Researcher: A cysteine in one of the target's loops sits against the first helix of a 70-residue minibinder. The target is a Lar family restriction alleviation protein from Actinomycetota, possibly a single domain of it.

Target sequence: MGIGSATPSAFDAECELCEAAKTTEWFFEDDVCWVAECEACGTPMVVWKRHDPNPPEEIRAVLLDRLDEAVTAYYRYEHRVDENMRSIPTHYHAHARPRGAFYGHGQRRA

Starting binder: VDFSRYSEEEQEMIAMRLRDIAMMLQAMKEYLEEYGGGSSESVRAYRRVLEMMAPLAALRRSLYAYRQAQ

Predicted complex (target, then binder):
Amino acid sequence: MGIGSATPSAFDAECELCEAAKTTEWFFEDDVCWVAECEACGTPMVVWKRHDPNPPEEIRAVLLDRLDEAVTAYYRYEHRVDENMRSIPTHYHAHARPRGAFYGHGQRRA
Amino acid sequence: VDFSRYSEEEQEMIAMRLRDIAMMLQAMKEYLEEYGGGSSESVRAYRRVLEMMAPLAALRRSLYAYRQAQ
Repeated sequence: MGIGSATPSAFDAECELCEAAKTTEWFFEDDVCWVAECEACGTPMVVWKRHDPNPPEEIRAVLLDRLDEAVTAYYRYEHRVDENMRSIPTHYHAHARPRGAFYGHGQRRA
Repeated sequence: VDFSRYSEEEQEMIAMRLRDIAMMLQAMKEYLEEYGGGSSESVRAYRRVLEMMAPLAALRRSLYAYRQAQ
């Protein structure tokens, strides 16, 4: 038996997205996901409540709908979805980033 | 930073400005990823952007924690 095998886990205690500390404003939360302002970049992000990089398509669609609702309600810019998980590639999350190369300031609604 | 020296309105203004800066740094990071080309100058610029993002995120986190404890 030797496995230390890394059976994929729905939770990893060392993953900050699993920890889900409320270090910024959260816009939505249910048993599937949370949506909050990204601490590092200031844009909203949706985080799946499972330590897994690959949600099934039906779950991914729900996550992206919740992200779209949050960015539309709380930010001023037209957005694109960014699913590049460079920093935490093991836990699905996506950002709603401004379209275009650069943008001014004041992008968050009050 | 001693946030107790600022009024609640000033703290909110600071939080808004820090968020704007964070978004601008992210935009620059993305620009360098897309168009940097891998030259030593672009690699150095990218690293400097990352170096600025970390302490800014820490400052934003500490201000948020301070305001939640009030």

How should I read the comparisons?

Modeller: All structures and binding outcomes here are computational estimates, not measurements. Each mutant is built on and compared with the best design so far, called the reference.

Researcher: Binder Met23 shares a backbone hydrogen bond with that cysteine, Cys41, and rests against target Gly42, Thr43, Tyr77 and Gln107. What does M23F do?

Modeller: Predicted binding is weaker. The ring reaches target Tyr75, Pro98 and Phe102, but the bond to Cys41 is gone. Flexible methionine may let the backbones approach more closely.

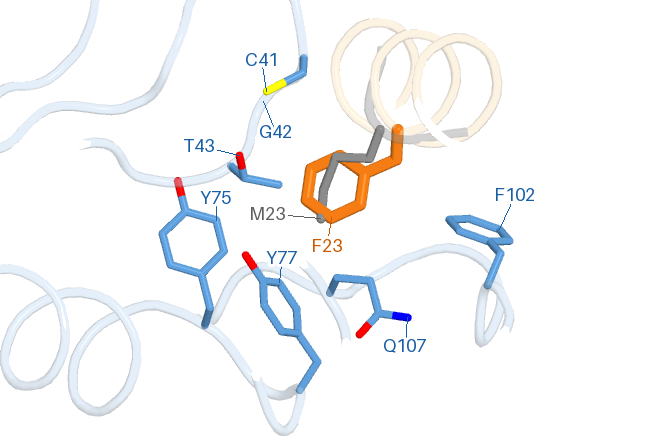
M23F near target Cys41, Tyr75, Tyr77 and Phe102, with the old side chain gray, the new one orange and target residues blue. Here and below, any dashes link polar atoms that lie close in one sampled model; the text goes by what most predictions agree on, which may be fewer bonds.

Researcher: Binder Asp20 touches target His105 and hydrogen-bonds to the Gly106 backbone. What about D20E?

Modeller: Expected affinity is about the same, so Asp20 stays. Glutamate keeps those contacts, hydrogen-bonds to His105 and reaches target Tyr103, while binder Met24 meets target Phe102. The additions bring no evident benefit.

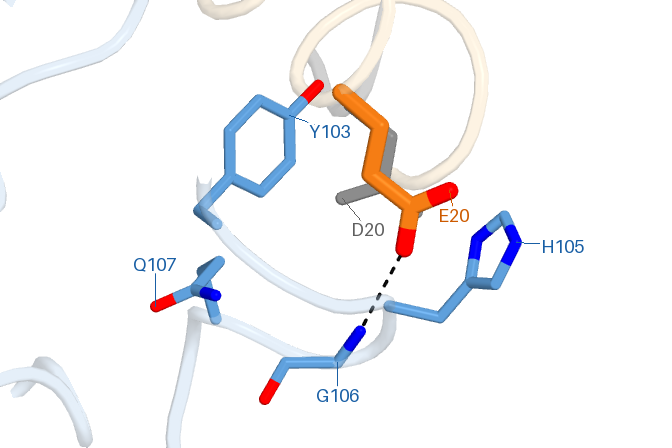
D20E beside target Tyr103, His105 and Gly106.

Researcher: Pro55, in the binder's second helix, has no consistent target contact. And P55E?

Modeller: It is expected to enhance affinity and becomes the reference. Glutamate has no consistent partner either, so contacts don't explain this. Removing proline, which interrupts helical hydrogen bonding, may steady the helix.

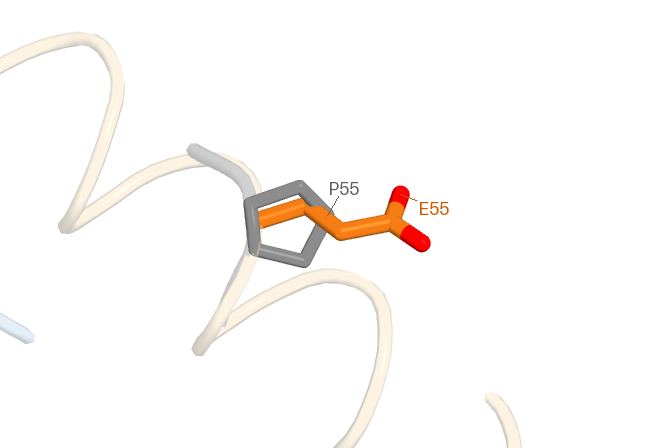
P55E, with no target residue close enough to draw.

Researcher: Binder Arg19 forms a salt bridge with target Glu37 and lies against Gly42 and the likewise positive Arg108. How does R19S fare?

Modeller: Predicted binding is far weaker. Serine hydrogen-bonds to Glu37 and the Gly42 backbone, and binder Asp20 and Tyr64 gain contacts with target Gln107 and Lys22, respectively. These apparently cannot replace arginine's charge and reach.

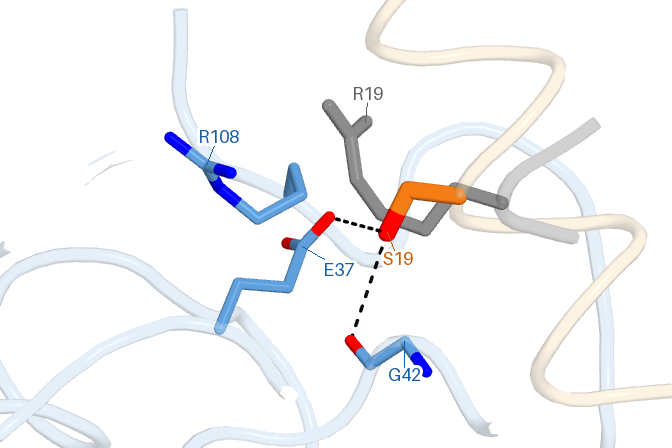
R19S with target Glu37, Gly42 and Arg108.

Researcher: Binder Ala65 makes no lasting contact with the target. What happens with A65L?

Modeller: Computed binding is stronger, and the change is carried forward. Leucine only grazes target Lys22 and Thr23, perhaps adding a little nonpolar cover at the interface's edge.

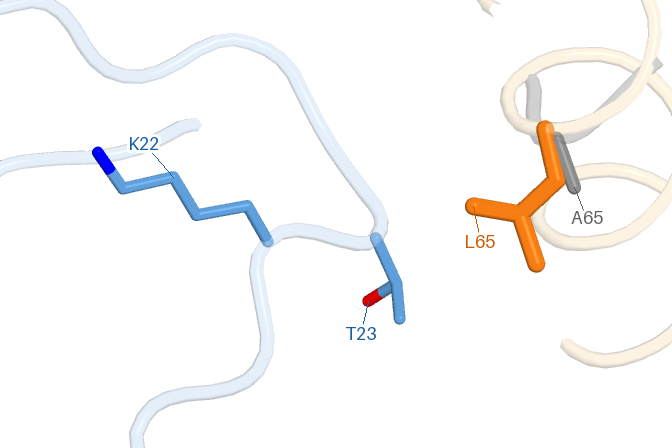
A65L near target Lys22 and Thr23.

Researcher: Glu30, in the binder's first helix, forms salt bridges with target Arg80 and Arg97, near the negative Asp82. What of E30Q?

Modeller: This is expected to reduce affinity sharply. Glutamine holds no steady target contact. Since it is similar in size, the missing charge is the likely cause.

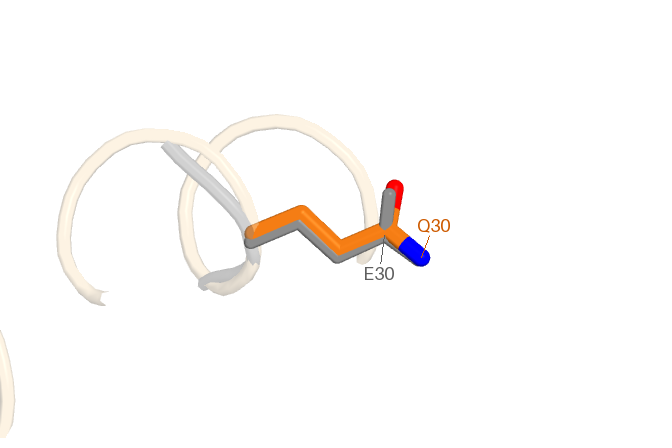
E30Q, with the old binder laid onto the new pose and no target residue in drawing range.

Researcher: Next door, binder Lys29 has no regular target partner in the reference. And K29R?

Modeller: Predicted binding is stronger, so Arg29 joins Glu55 and Leu65 in the reference. It lies against target Arg86 despite their shared charge. The flat ends of arginines can stack, which might offset the repulsion.

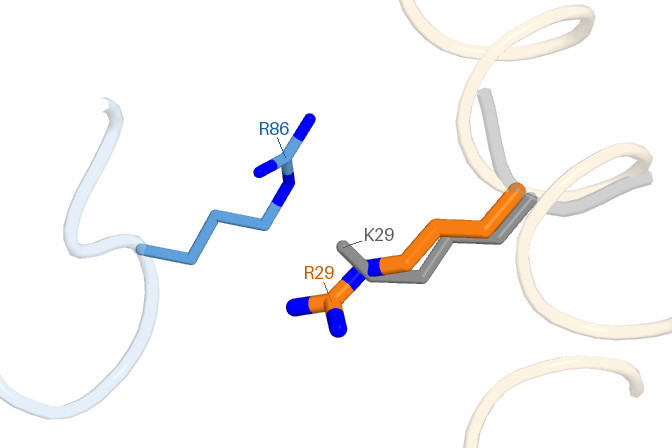
K29R beside target Arg86.

Researcher: Back to binder Glu30 and its bridges to target Arg80 and Arg97. What does E30W give?

Modeller: Much weaker modelled binding. Tryptophan leans on Arg80, but the salt bridges disappear. As with glutamine, a neutral side chain seems a poor match for this positive patch.

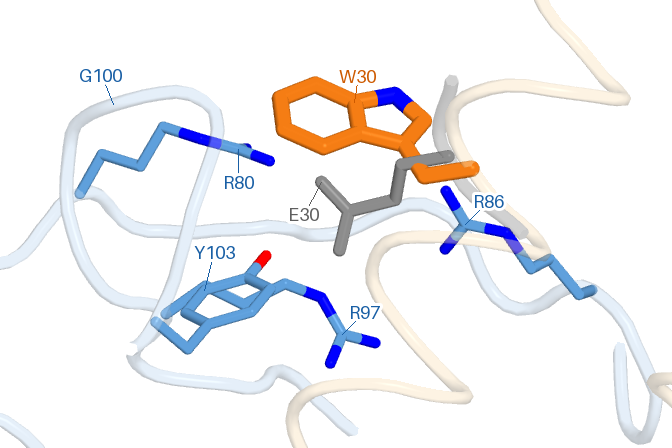
E30W among target Arg80, Arg86, Arg97 and Tyr103.

Researcher: Tyr64, in the binder's second helix, lies along target Thr23, Thr24 and Glu25 and hydrogen-bonds to the Thr24 backbone. How about Y64N?

Modeller: Expected affinity falls steeply. Asparagine keeps no hold on that loop, and binder Asp20 loses its bond to target Gly106. Asparagine is polar but probably too short to span the gap.

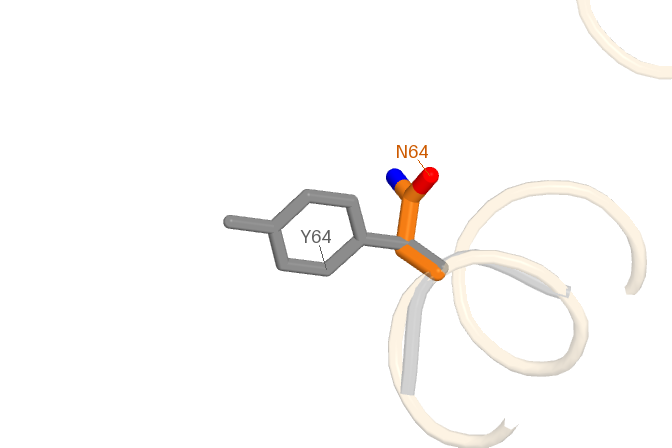
Y64N, with the old binder overlaid on the new pose and no target residue near enough to show.

Researcher: And Y64F, at the same tyrosine beside the target's Thr24 loop?

Modeller: Predicted binding is again far weaker. Phenylalanine loses the loop and the binder shifts, parting its Asp20 from target His105 and Gly106, and its Met23 from target Gln107. Only the hydroxyl is removed, suggesting that its hydrogen bond helps position the binder.

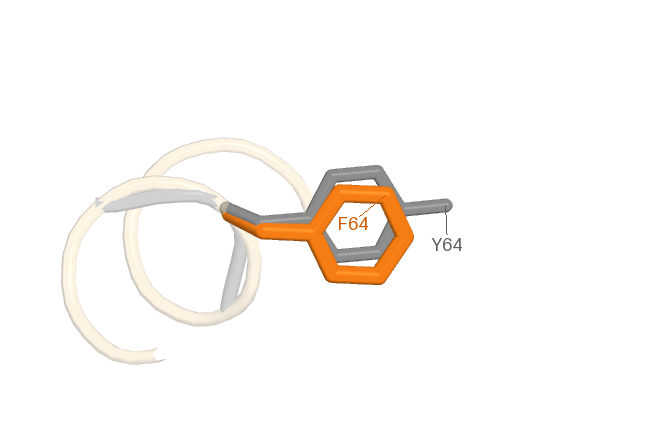
Y64F, with the old binder placed on the new pose and no target residue within drawing distance.

Researcher: Binder Asp20 still contacts target His105 and Gly106 in the reference. What about D20Y?

Modeller: It is expected to reduce affinity greatly. No reliable bound arrangement emerges, so new contacts can't be described. A site that accepts aspartate or glutamate may lack room for a ring, or may prefer an acid.

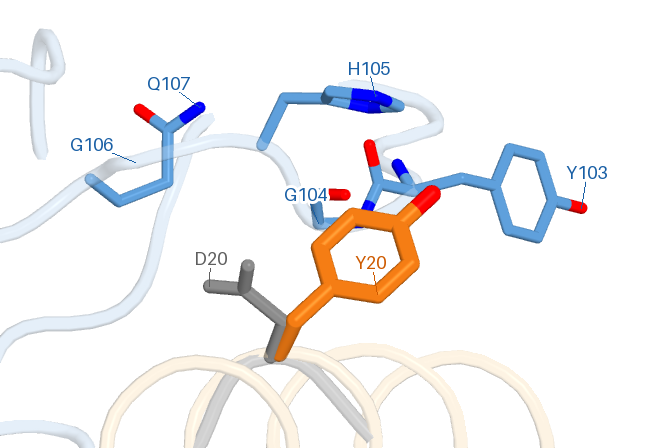
D20Y laid onto the reference pose, near target Tyr103, His105 and Gly106.

Researcher: Binder Ala22 sits against target Cys41. What follows from A22R?

Modeller: Computed binding is much weaker, and the binder's placement becomes uncertain. A long, charged side chain plausibly cannot fit where a methyl group meets the loop.

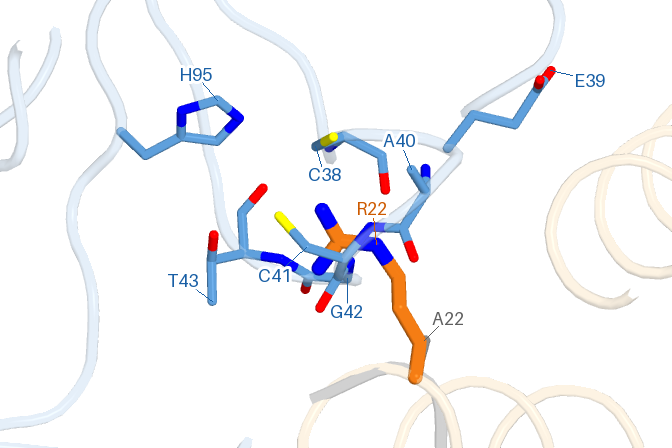
A22R overlaid on the reference pose, with target Ala40, Cys41, Gly42 and His95.

Researcher: Binder Glu33 makes a salt bridge with target Arg86. How does E33Q compare?

Modeller: A large loss of affinity is predicted. Glutamine finds no stable partner, the binder moves, and its Asp20 leaves target His105 and Gly106. The charge pair probably anchors this end of the first helix, and may also help binder Arg29 sit beside Arg86.

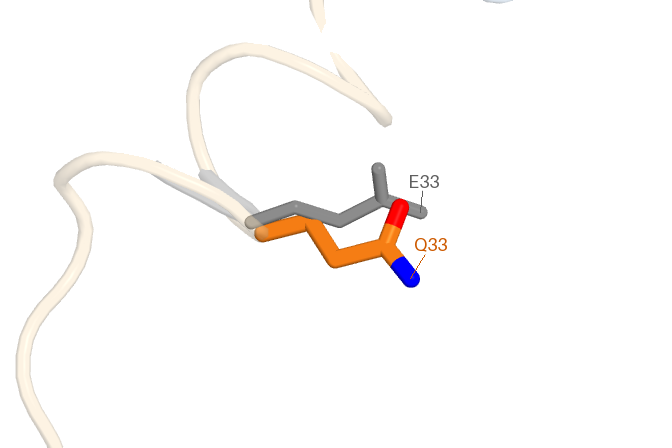
E33Q, with the old binder superposed on the new pose and no target residue close enough to draw.

Researcher: Leu50, in the binder's second helix, doesn't consistently touch the target. And L50Q?

Modeller: Predicted binding is essentially unchanged, and Leu50 is kept. Glutamine doesn't engage the target either. Elsewhere, binder Arg29 approaches the positive target Arg97, and binder Asp20 loses its bond to target Gly106, so that bond alone seems dispensable.

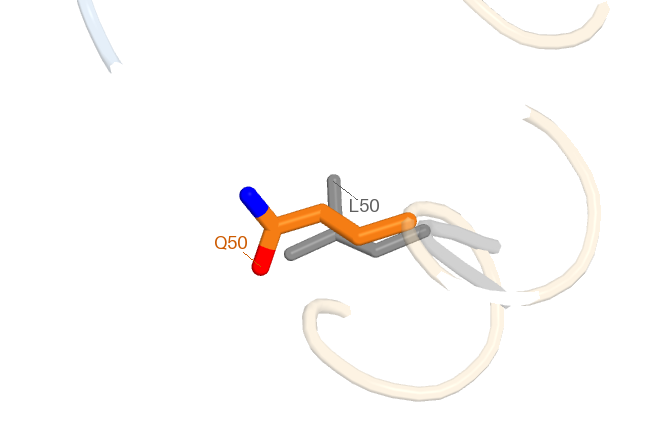
L50Q, with no target residue in drawing range.

Researcher: Binder Met24 rests on target Tyr103. What does M24Y do?

Modeller: It leaves expected affinity about level and isn't adopted. Tyrosine merely brushes target Phe102, suggesting that the original contact contributes little.

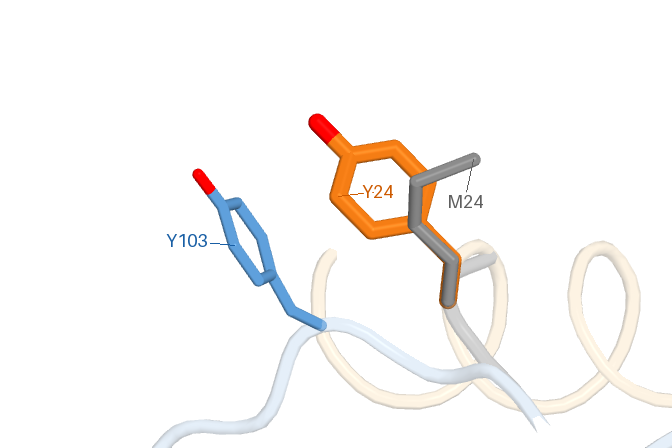
M24Y next to target Tyr103.

Researcher: And M24I, replacing that same methionine against target Tyr103?

Modeller: Modelled binding is again similar, so Met24 remains. Isoleucine has no persistent target contact, which fits a peripheral, tolerant position.

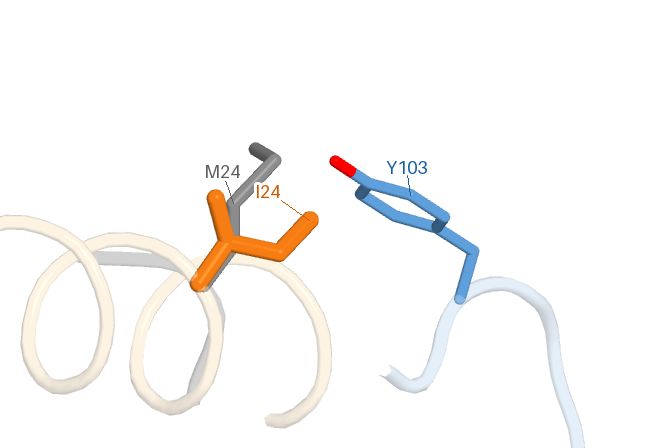
M24I with target Tyr103.

Researcher: Arg60, in the binder's second helix, forms a salt bridge with target Glu37 and hydrogen-bonds to the backbone of Cys38 and Glu39. What about R60W?

Modeller: That is expected to reduce affinity severely, and there is no dependable pose to inspect. Tryptophan lacks arginine's charge and its fan of hydrogen-bond donors, which this acidic stretch probably needs.

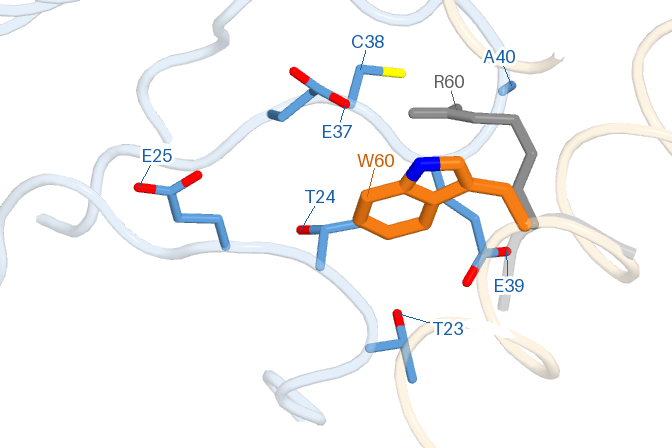
R60W laid onto the reference pose, near target Thr24, Glu37, Cys38 and Glu39.

Researcher: Returning to binder Tyr64, along target Thr23 to Glu25, how does Y64I fare?

Modeller: Predicted binding is far weaker. Isoleucine makes no sustained contact, and the binder changes position. Together with asparagine and phenylalanine, this implies that the loop wants both the ring's reach and the hydroxyl.

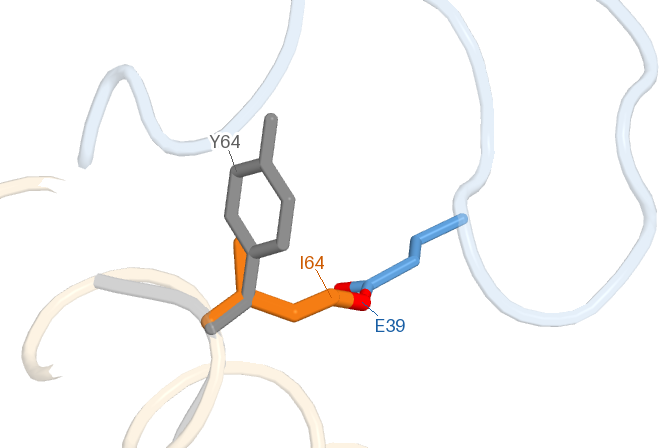
Y64I near target Glu39, with the old binder laid onto the new pose.

Researcher: And R19E, where the binder's arginine pairs with target Glu37 beside Gly42 and Arg108?

Modeller: Expected affinity drops greatly, with no trustworthy placement of the binder. Glutamate could in principle attract Arg108, but it would also face the negative Glu37. Like the serine mutant, it suggests that pairing with Glu37 matters more.

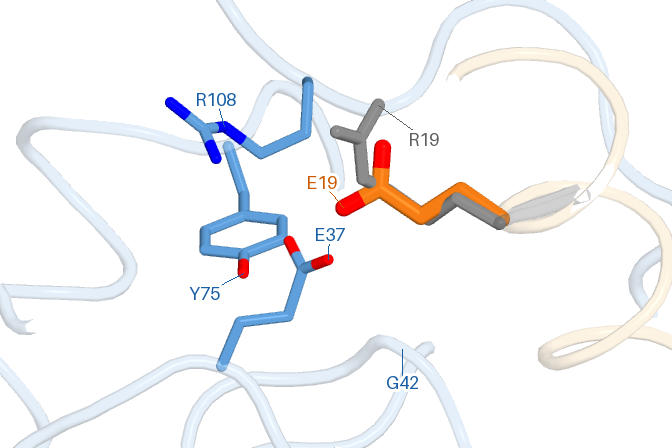
R19E overlaid on the reference pose, with target Glu37, Gly42, Tyr75 and Arg108.

Researcher: Which design ranks highest overall?

Modeller: The one carrying P55E, A65L and K29R. Its predicted binding is far stronger than the starting binder's, and its interface is modelled with confidence.

Final binder: VDFSRYSEEEQEMIAMRLRDIAMMLQAMREYLEEYGGGSSESVRAYRRVLEMMAELAALRRSLYLYRQAQ

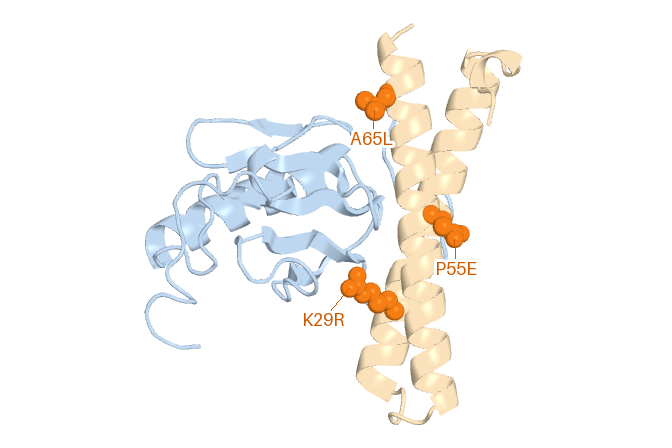
The whole final complex, with the target pale blue, the binder pale orange and side chains that differ from the start as orange spheres.

Researcher: So what does this target want from a binder?

Modeller: The predictions favor matched charges: binder arginines at 19 and 60 facing target Glu37, a glutamate at 30 facing target Arg80 and Arg97, and another at 33 facing target Arg86. They also favor tyrosine at binder position 64 for the target's Thr24 loop, and a small residue at 22 and flexible methionine at 23 against target Cys41.

Around that core, they prefer arginine at binder position 29, leucine at 65 and glutamate over proline at 55. Position 20 accepts either acid, while 24 and 50 tolerate the changes tried. They argue against neutralizing or reversing the salt-bridge charges, replacing Tyr64 even with phenylalanine, and adding large side chains at 20 or 22 or a ring at 23.